Biochemist: The target is a nuclear transport factor 2 family protein from Bradyrhizobium: MTDVLEIIRAYGAAWLEADEAERRRLLQISWSEDGAYEDPTASVVGREALIRHIADFQMRLPRTTIVLASGVDHHHGKFHFLWKMVGPDGQVSAEGRDFGEFDRDGRICRIAGFFGSPPPLPGALVF

The starting nanobody, numbered sequentially along its chain, is: QVQLVESGGGLVQPGRSLRLSCAASGYTGRIYYEAWYRQAPGKQRELVASIFFFGATVYADSVKGRFTISRDNGKNTVYLQMNSLKPEDTAVYYCNVNGQGYWGQGTQVTVSS

Backbone model:
């Protein structure tokens, strides 16, 4: 049984890894072949597409890293954690939250990312 | 209903400038990413410029140093300042919000003598 924290650690390491062969190895451990990654600015399906997406991220935002800002909450194959994006000056440039799912083999098959805190409750949206 | 309305295009001589505007209406989510694309006849649509919510910008190599993307958060509007225009910049220009599949009619830019 692969530990949830080991899988999430390998996934996070892939976002920090500049070497494509090592990034591929980390995602082969952590990401399902057909897994879907989405955030407000991207929708990517498949491990090969995610490998390329991370490379594009690193090219567009050099010396920018993503670090965990919480532990990993999980139940029933679902997980959630907070993260921070740290720019080249060492300052936090963005924050966010990821929800995700594992497949039957314990790899991540879905991430839905959200940037920042939830929006404020508008006055017209009440129960 | 999300609606993206591009404006500011026209016919100009090489070396001149244009400023494109894009207004987004009906979009209820947060805007984290805005971009300009262009499509010339018979070619695929290509990314021209983009801006992330934290201020980082990305430009196609063909427009670096000539084009500038910017936004006015108070007006919910994104702009493309196009300087030193060339005939190769002739295209319909489209804006995009959050990488979504919404496309308006676009605005025609024609650079010709």
């Amino acid at each position: 049984m692969t530990d949830v924290l080991e899988i999430i650690r390998a996934y996070g390491a892939a976002w920090l890894e500049a070497d494509e062969a090592e990034r591929r190895r980390l995602l082969q451990i952590s990401w399902s072949e057909d897994g879907a990654y989405e955030d407000p600015t991207a929708s990517v399906v498949g491990r090969e597409a995610l490998i390329r997406h991370i490379a594009d991220f690193q090219m567009r935002l050099p010396r920018t890293t993503i670090v965990l800002a919480s532990g990993v909450d999980h139940h029933h194959g679902k997980f959630h954690f907070l993260w921070k994006m740290v720019g080249p000056d060492g300052q936090v440039s963005a924050e966010g939250r990821d929800f995700g799912e594992f497949d039957r083999d314990g790899r991540i098959c879905r991430i839905a990312g959200f940037f920042g805190s939830p929006p404020p409750l508008p006055g017209a949206l009440v129960f | 209903q999300v609606q993206l309305v591009e404006s500011g295009g026209g016919l100009v001589q090489p070396g001149r400038s244009l400023r494109l505007s894009c207004a987004a209406s009906g979009y209820t989510g947060r805007i984290y990413y805005e971009a300009w694309y262009r499509q010339a006849p018979g070619k695929q649509r290509e990314l021209v410029a983009s801006i992330f919510f934290f201020g980082a910008t990305v430009y196609a190599d063909s427009v670096k140093g000539r084009f500038t993307i910017s936004r006015d958060n108070g007006k919910n509007t994104v702009y493309l300042q196009m300087n030193s225009l060339k005939p190769e910049d002739t295209a319909v220009y489209y804006c995009n919000v959050n990488g979504q599949g919404y496309w308006g009619q676009g605005t025609q830019v024609t650079v010709s003598s």

Structural biologist: All the structures and binding effects here are computed predictions, not experimental measurements.

Biochemist: Would you expect Phe52Trp, in the binder's CDR2, to bind less well than the starting design?

Structural biologist: No, I expect far better binding. The starting nanobody has no reliably modelled position on the target, whereas Trp52 rests against target Phe57 and Leu61 and hydrogen-bonds to the backbone of Arg60. The larger ring probably anchors the loop on this hydrophobic patch. This becomes the working design.

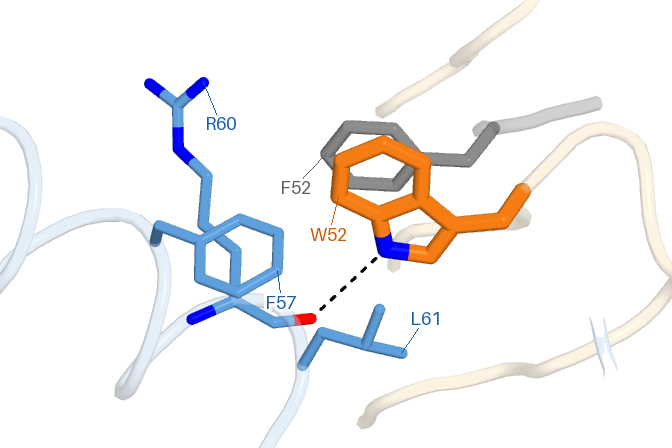
Phe52Trp, with the old side chain gray, the new one orange, and target Phe57, Arg60 and Leu61 blue. Throughout, dashed lines are the polar contacts of just the one model drawn; the text follows the consensus of the predictions, so the two can differ.

Biochemist: How does Val58Tyr, also in CDR2, fare against the working design?

Structural biologist: It fares better in the prediction, and is kept. Valine only grazes the target from Met59 to Pro62, while tyrosine lies against Met59 and Arg60, whose long side chains suit a flat ring. Binder Tyr33 gains a hydrogen bond to Arg60, and Leu47 also meets that arginine. Binder Trp52 gains target Thr41 but loses its bond to the Arg60 backbone, and binder Phe53 slips off target Phe115.

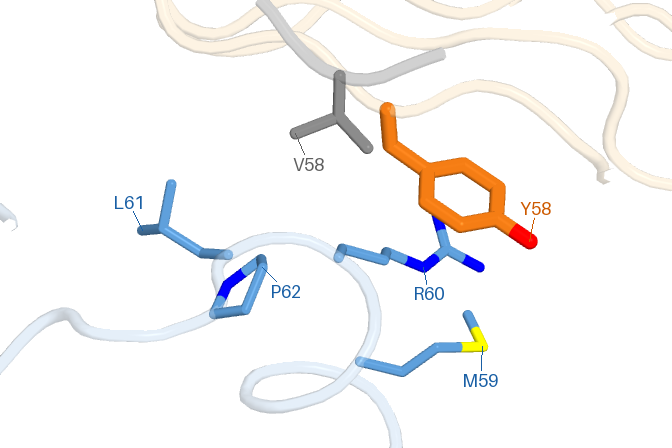
Val58Tyr beside target Met59, Arg60, Leu61 and Pro62.

Biochemist: Is Asn98Leu, in CDR3, predicted to gain affinity?

Structural biologist: No, predicted affinity falls. Asparagine sits against target Thr41, while leucine shifts to Pro40. Binder Gln100 loses its hydrogen bond to the Pro40 backbone, although binder Phe53 picks up target Ala94. Leucine may be a poorer match for the polar threonine, so Asn98 stays.

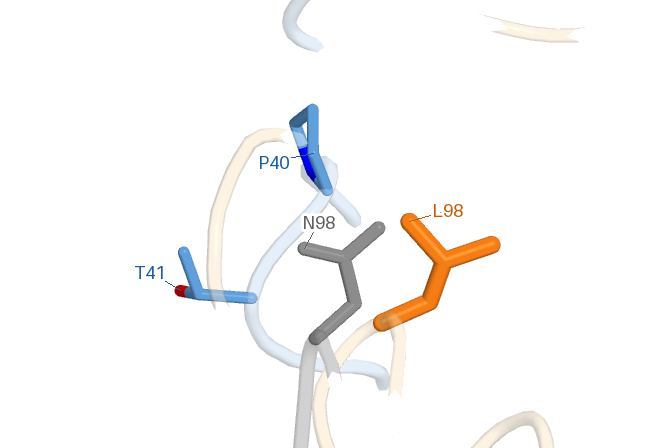
Asn98Leu beside target Pro40 and Thr41.

Biochemist: Is weaker binding predicted for Gln100Val, in the same loop?

Structural biologist: No, comparable binding is predicted. Valine cannot make glutamine's hydrogen bond to the backbone of target Pro40 and finds no lasting contact of its own, so that bond seems to contribute little. The working design keeps Gln100.

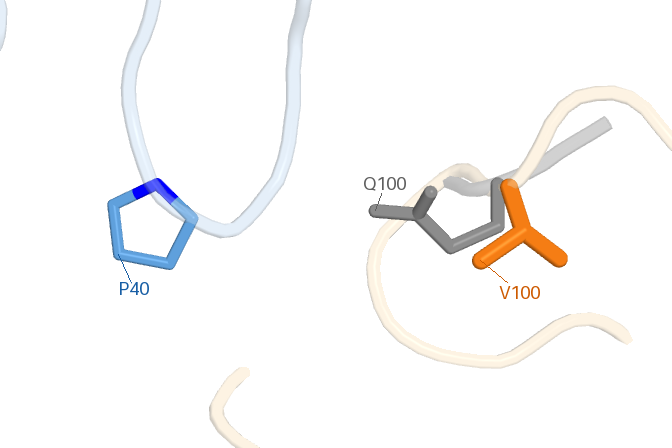
Gln100Val near target Pro40.

Biochemist: How does the Tyr58Trp mutant compare?

Structural biologist: It comes out about equal in the model. Tryptophan covers target Met59 and Arg60 as tyrosine does, and binder Gln100 loses its bond to target Pro40. The bigger ring reaches no new partner, and Tyr58 stays.

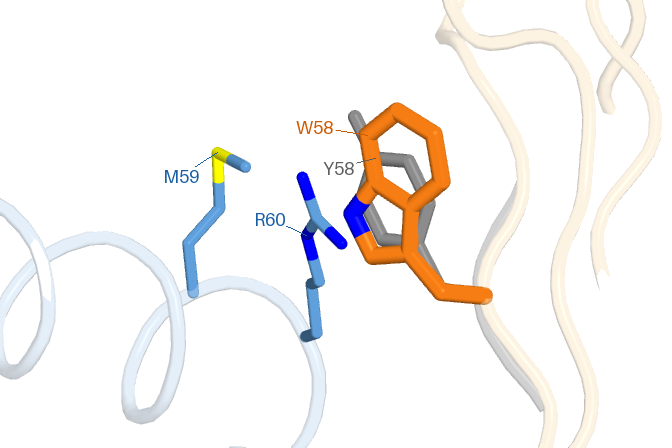
Tyr58Trp beside target Met59 and Arg60.

Biochemist: Does Tyr58Phe raise the predicted affinity?

Structural biologist: No, it is essentially unchanged. Phenylalanine keeps the contacts with target Met59 and Arg60, which suggests that the ring matters more than the hydroxyl. We continue with tyrosine.

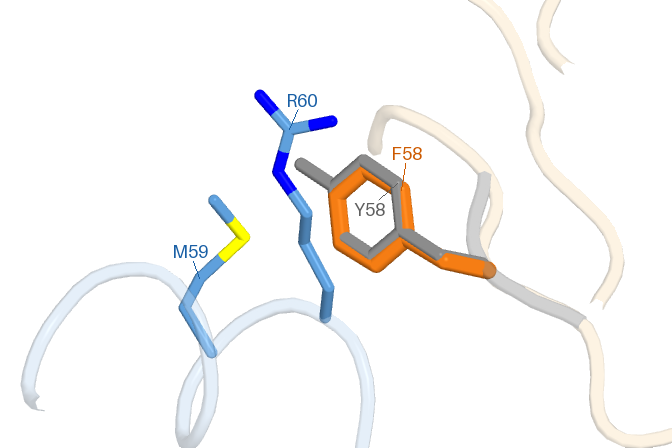
Tyr58Phe beside target Met59 and Arg60.

Biochemist: Should we expect Gly99Val, in CDR3, to bind less well?

Structural biologist: Yes, weaker binding is predicted. Glycine hardly reaches target Thr41, whereas valine presses against it. Binder Gln100 gains a backbone-to-backbone hydrogen bond with Thr41 and a contact with target Ala42, and binder Phe53 meets target Phe115. But binder Trp52 loses Thr41 and Phe115, and Tyr58 loses target Arg60. The gains may come at the cost of how CDR2 sits, and the mutation is dropped.

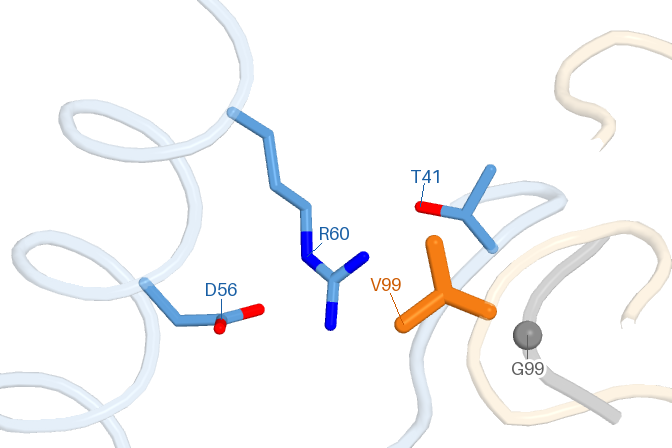
Gly99Val among target Thr41, Asp56 and Arg60.

Biochemist: How does Asn98Gly do?

Structural biologist: Worse, by prediction. Without a side chain, the position only brushes target Pro40 and Thr41. Binder Phe53 gains target Phe115, but that apparently does not make up for losing asparagine's fit against Thr41. Asn98 remains.

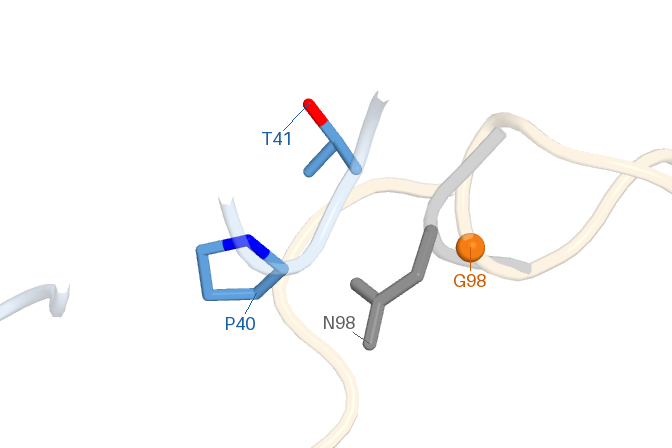
Asn98Gly near target Pro40 and Thr41.

Biochemist: Is Phe54Leu, in CDR2, a gain in modelled affinity?

Structural biologist: No, it is a large predicted loss. Phenylalanine spans target Leu61, Met85, Ser93 and Ala94. Leucine gives up Leu61 and Met85 and lies along the strand from Val92 to Glu95, making a backbone-to-backbone hydrogen bond with Ser93. Binder Phe53 gains target Ala94 and Phe115, and binder Ala56 gains Ser93, but Tyr33 loses its bond to target Arg60 and Trp52 loses target Thr41. The ring probably holds the loop in place by bridging to those hydrophobic side chains. We keep Phe54.

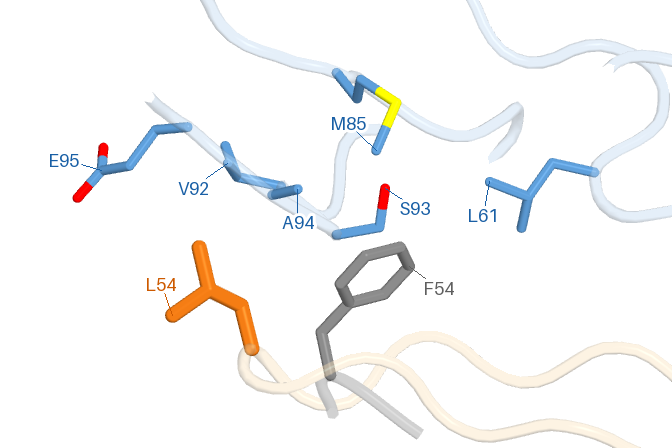
Phe54Leu among target Leu61, Met85, Val92, Ser93, Ala94 and Glu95.

Biochemist: Would you expect Ala56Leu, further along CDR2, to weaken binding?

Structural biologist: Yes, I expect it to. Alanine makes only glancing contact with target Leu61, and leucine settles against it. That looks like a reasonable hydrophobic pairing, so the contacts do not explain the decline. Ala56 stays.

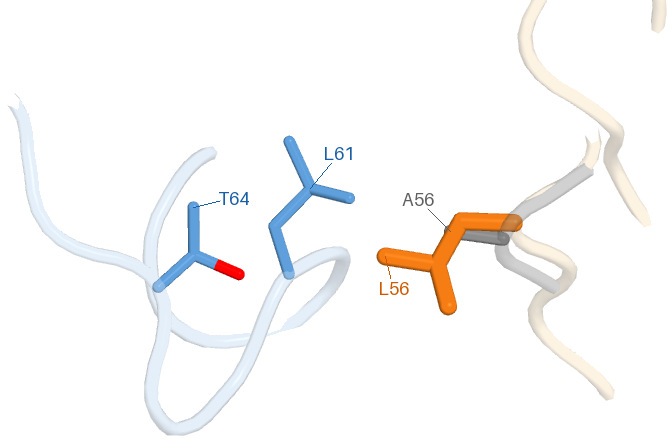
Ala56Leu beside target Leu61 and Thr64.

Biochemist: How does Phe53Trp, in the same loop, fare?

Structural biologist: It is predicted to fare better. Phenylalanine only skims target Ala94 and Phe115, while tryptophan sits firmly on both. The broader ring plausibly fills the space over these nonpolar strand residues, outweighing the contact that binder Trp52 loses with target Thr41. Trp53 joins Trp52 and Tyr58 in the working design.

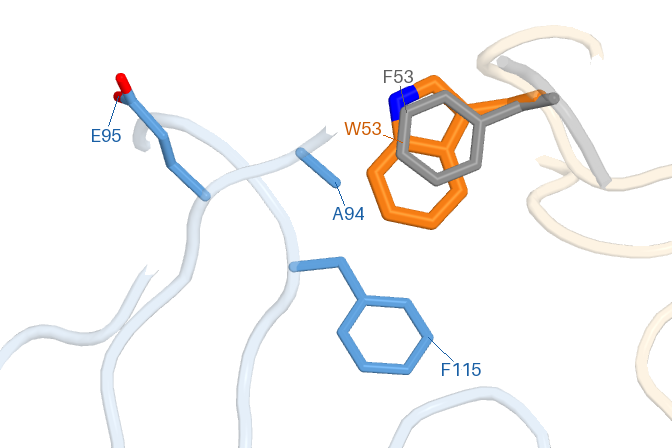
Phe53Trp beside target Ala94, Glu95 and Phe115.

Biochemist: With Trp53 in place, does the reversion Tyr58Val improve predicted affinity?

Structural biologist: No, it lowers it. Valine leaves target Met59 and only grazes Arg60 and Pro62. Binder Trp52 regains its bond to the Arg60 backbone, but binder Tyr33 and Tyr37 lose their hydrogen bonds to that arginine, and Leu47 loses touch with it. The ring at 58 seems to help hold Arg60 among these partners, so Tyr58 stays.

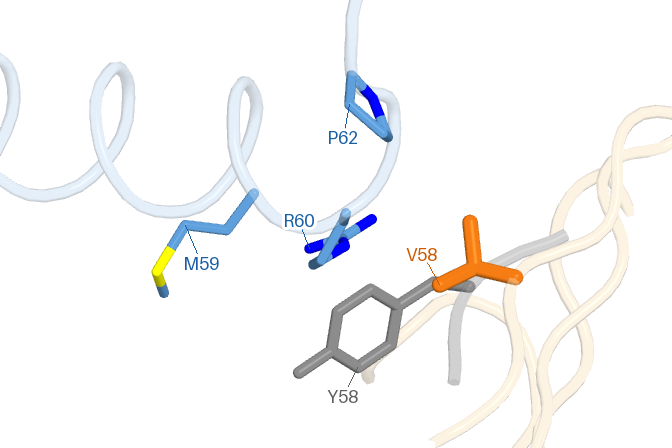
Tyr58Val near target Met59, Arg60 and Pro62.

Biochemist: Is weaker binding predicted for Tyr58Phe on this background?

Structural biologist: No, predicted binding is much the same. Phenylalanine again lies against target Met59 and Arg60, so the hydroxyl still looks dispensable. The working design is unchanged.

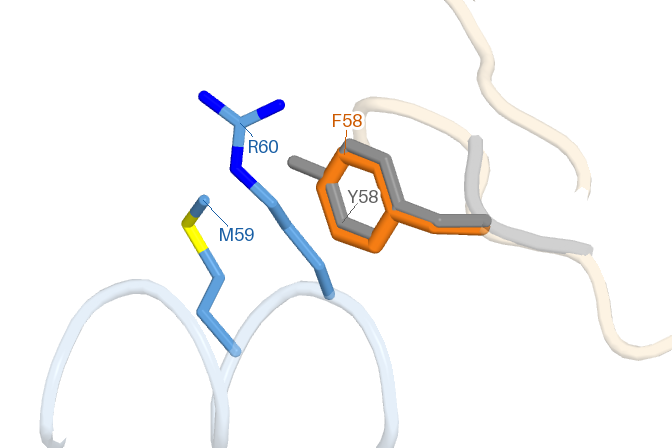
Tyr58Phe next to target Met59 and Arg60.

Biochemist: And how does Tyr58Asn compare?

Structural biologist: It does worse in the model. Asparagine still contacts target Arg60 but loses Met59, and binder Tyr37 loses its hydrogen bond to Arg60. A small polar side chain apparently cannot supply the surface that each of the aromatic rings offers. We keep tyrosine.

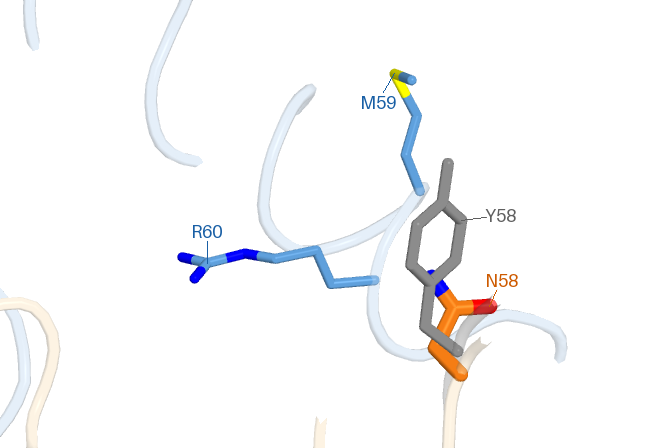
Tyr58Asn near target Met59 and Arg60.

Biochemist: Is Gly99Leu a gain-of-affinity mutation in the predictions?

Structural biologist: No, predicted affinity is about level. Leucine reaches target Thr41, which glycine scarcely meets, and also Arg60. Binder Leu47 gains target Met59 and binder Asn98 gains target Pro40, while Tyr58 loses Arg60. Valine at 99 also costs that contact, so this loss alone cannot explain valine's poorer showing. Its branching close to the backbone may matter, though it was tried before Trp53 came in. Gly99 stays.

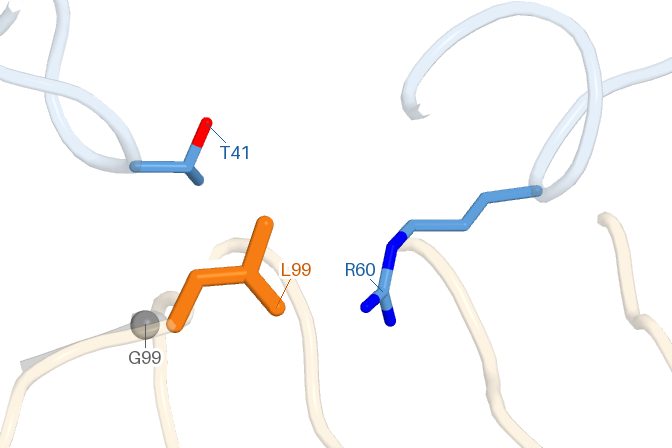
Gly99Leu beside target Thr41 and Arg60.

Biochemist: Would you expect Asn98Ser to bind less well?

Structural biologist: Yes, weaker binding is predicted. Serine is polar but short, and only brushes target Pro40 and Thr41, giving up asparagine's close contact with Thr41. With leucine and glycine also falling short, both reach and polarity may matter here. Asn98 is retained.

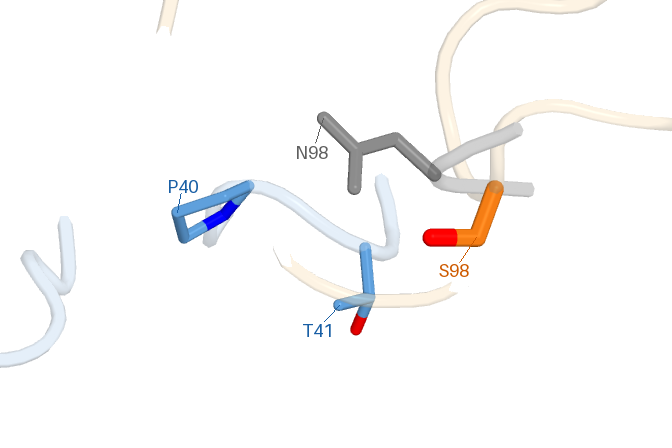
Asn98Ser near target Pro40 and Thr41.

Biochemist: Which design comes out best overall?

Structural biologist: The one carrying Phe52Trp, Phe53Trp and Val58Tyr. It is predicted to bind far better than the start, with a confidently modelled interface. Its sequence is: QVQLVESGGGLVQPGRSLRLSCAASGYTGRIYYEAWYRQAPGKQRELVASIWWFGATYYADSVKGRFTISRDNGKNTVYLQMNSLKPEDTAVYYCNVNGQGYWGQGTQVTVSS

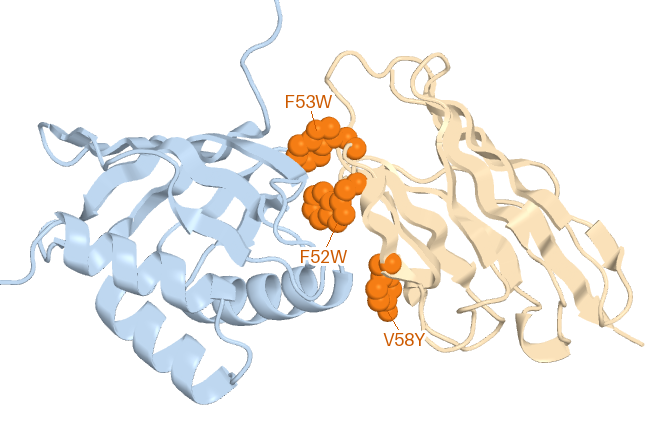
The whole final complex, with the target pale blue, the binder pale orange and the side chains that differ from the start as orange spheres.

Biochemist: So what does this target want from a binder?

Structural biologist: The predictions favor large aromatic side chains in CDR2: Trp52 on target Phe57 and Leu61, Trp53 on Ala94 and Phe115, and Phe54 bridging Leu61, Met85, Ser93 and Ala94. They also favor a ring at binder position 58, over target Met59 and Arg60, where tyrosine, phenylalanine and tryptophan perform similarly. Arg60 is further held by hydrogen bonds from binder Tyr33 and framework Tyr37, and by contact with framework Leu47.

In CDR3, asparagine is favored at 98, against target Thr41, while the hydrogen bond from binder Gln100 appears optional. In CDR1, binder Arg30 bonds to the backbone of target Ser117, and Tyr32 contacts target Pro40 and Phe115 and bonds to the latter's backbone, though neither position is tested by mutation.

The predictions argue against leucine at binder position 54 above all, and against valine or asparagine at 58, leucine, glycine or serine at 98, leucine at 56 and valine at 99. Added contacts alone do not ensure better predicted binding, particularly when they come with a loss of CDR2's existing hold on the target.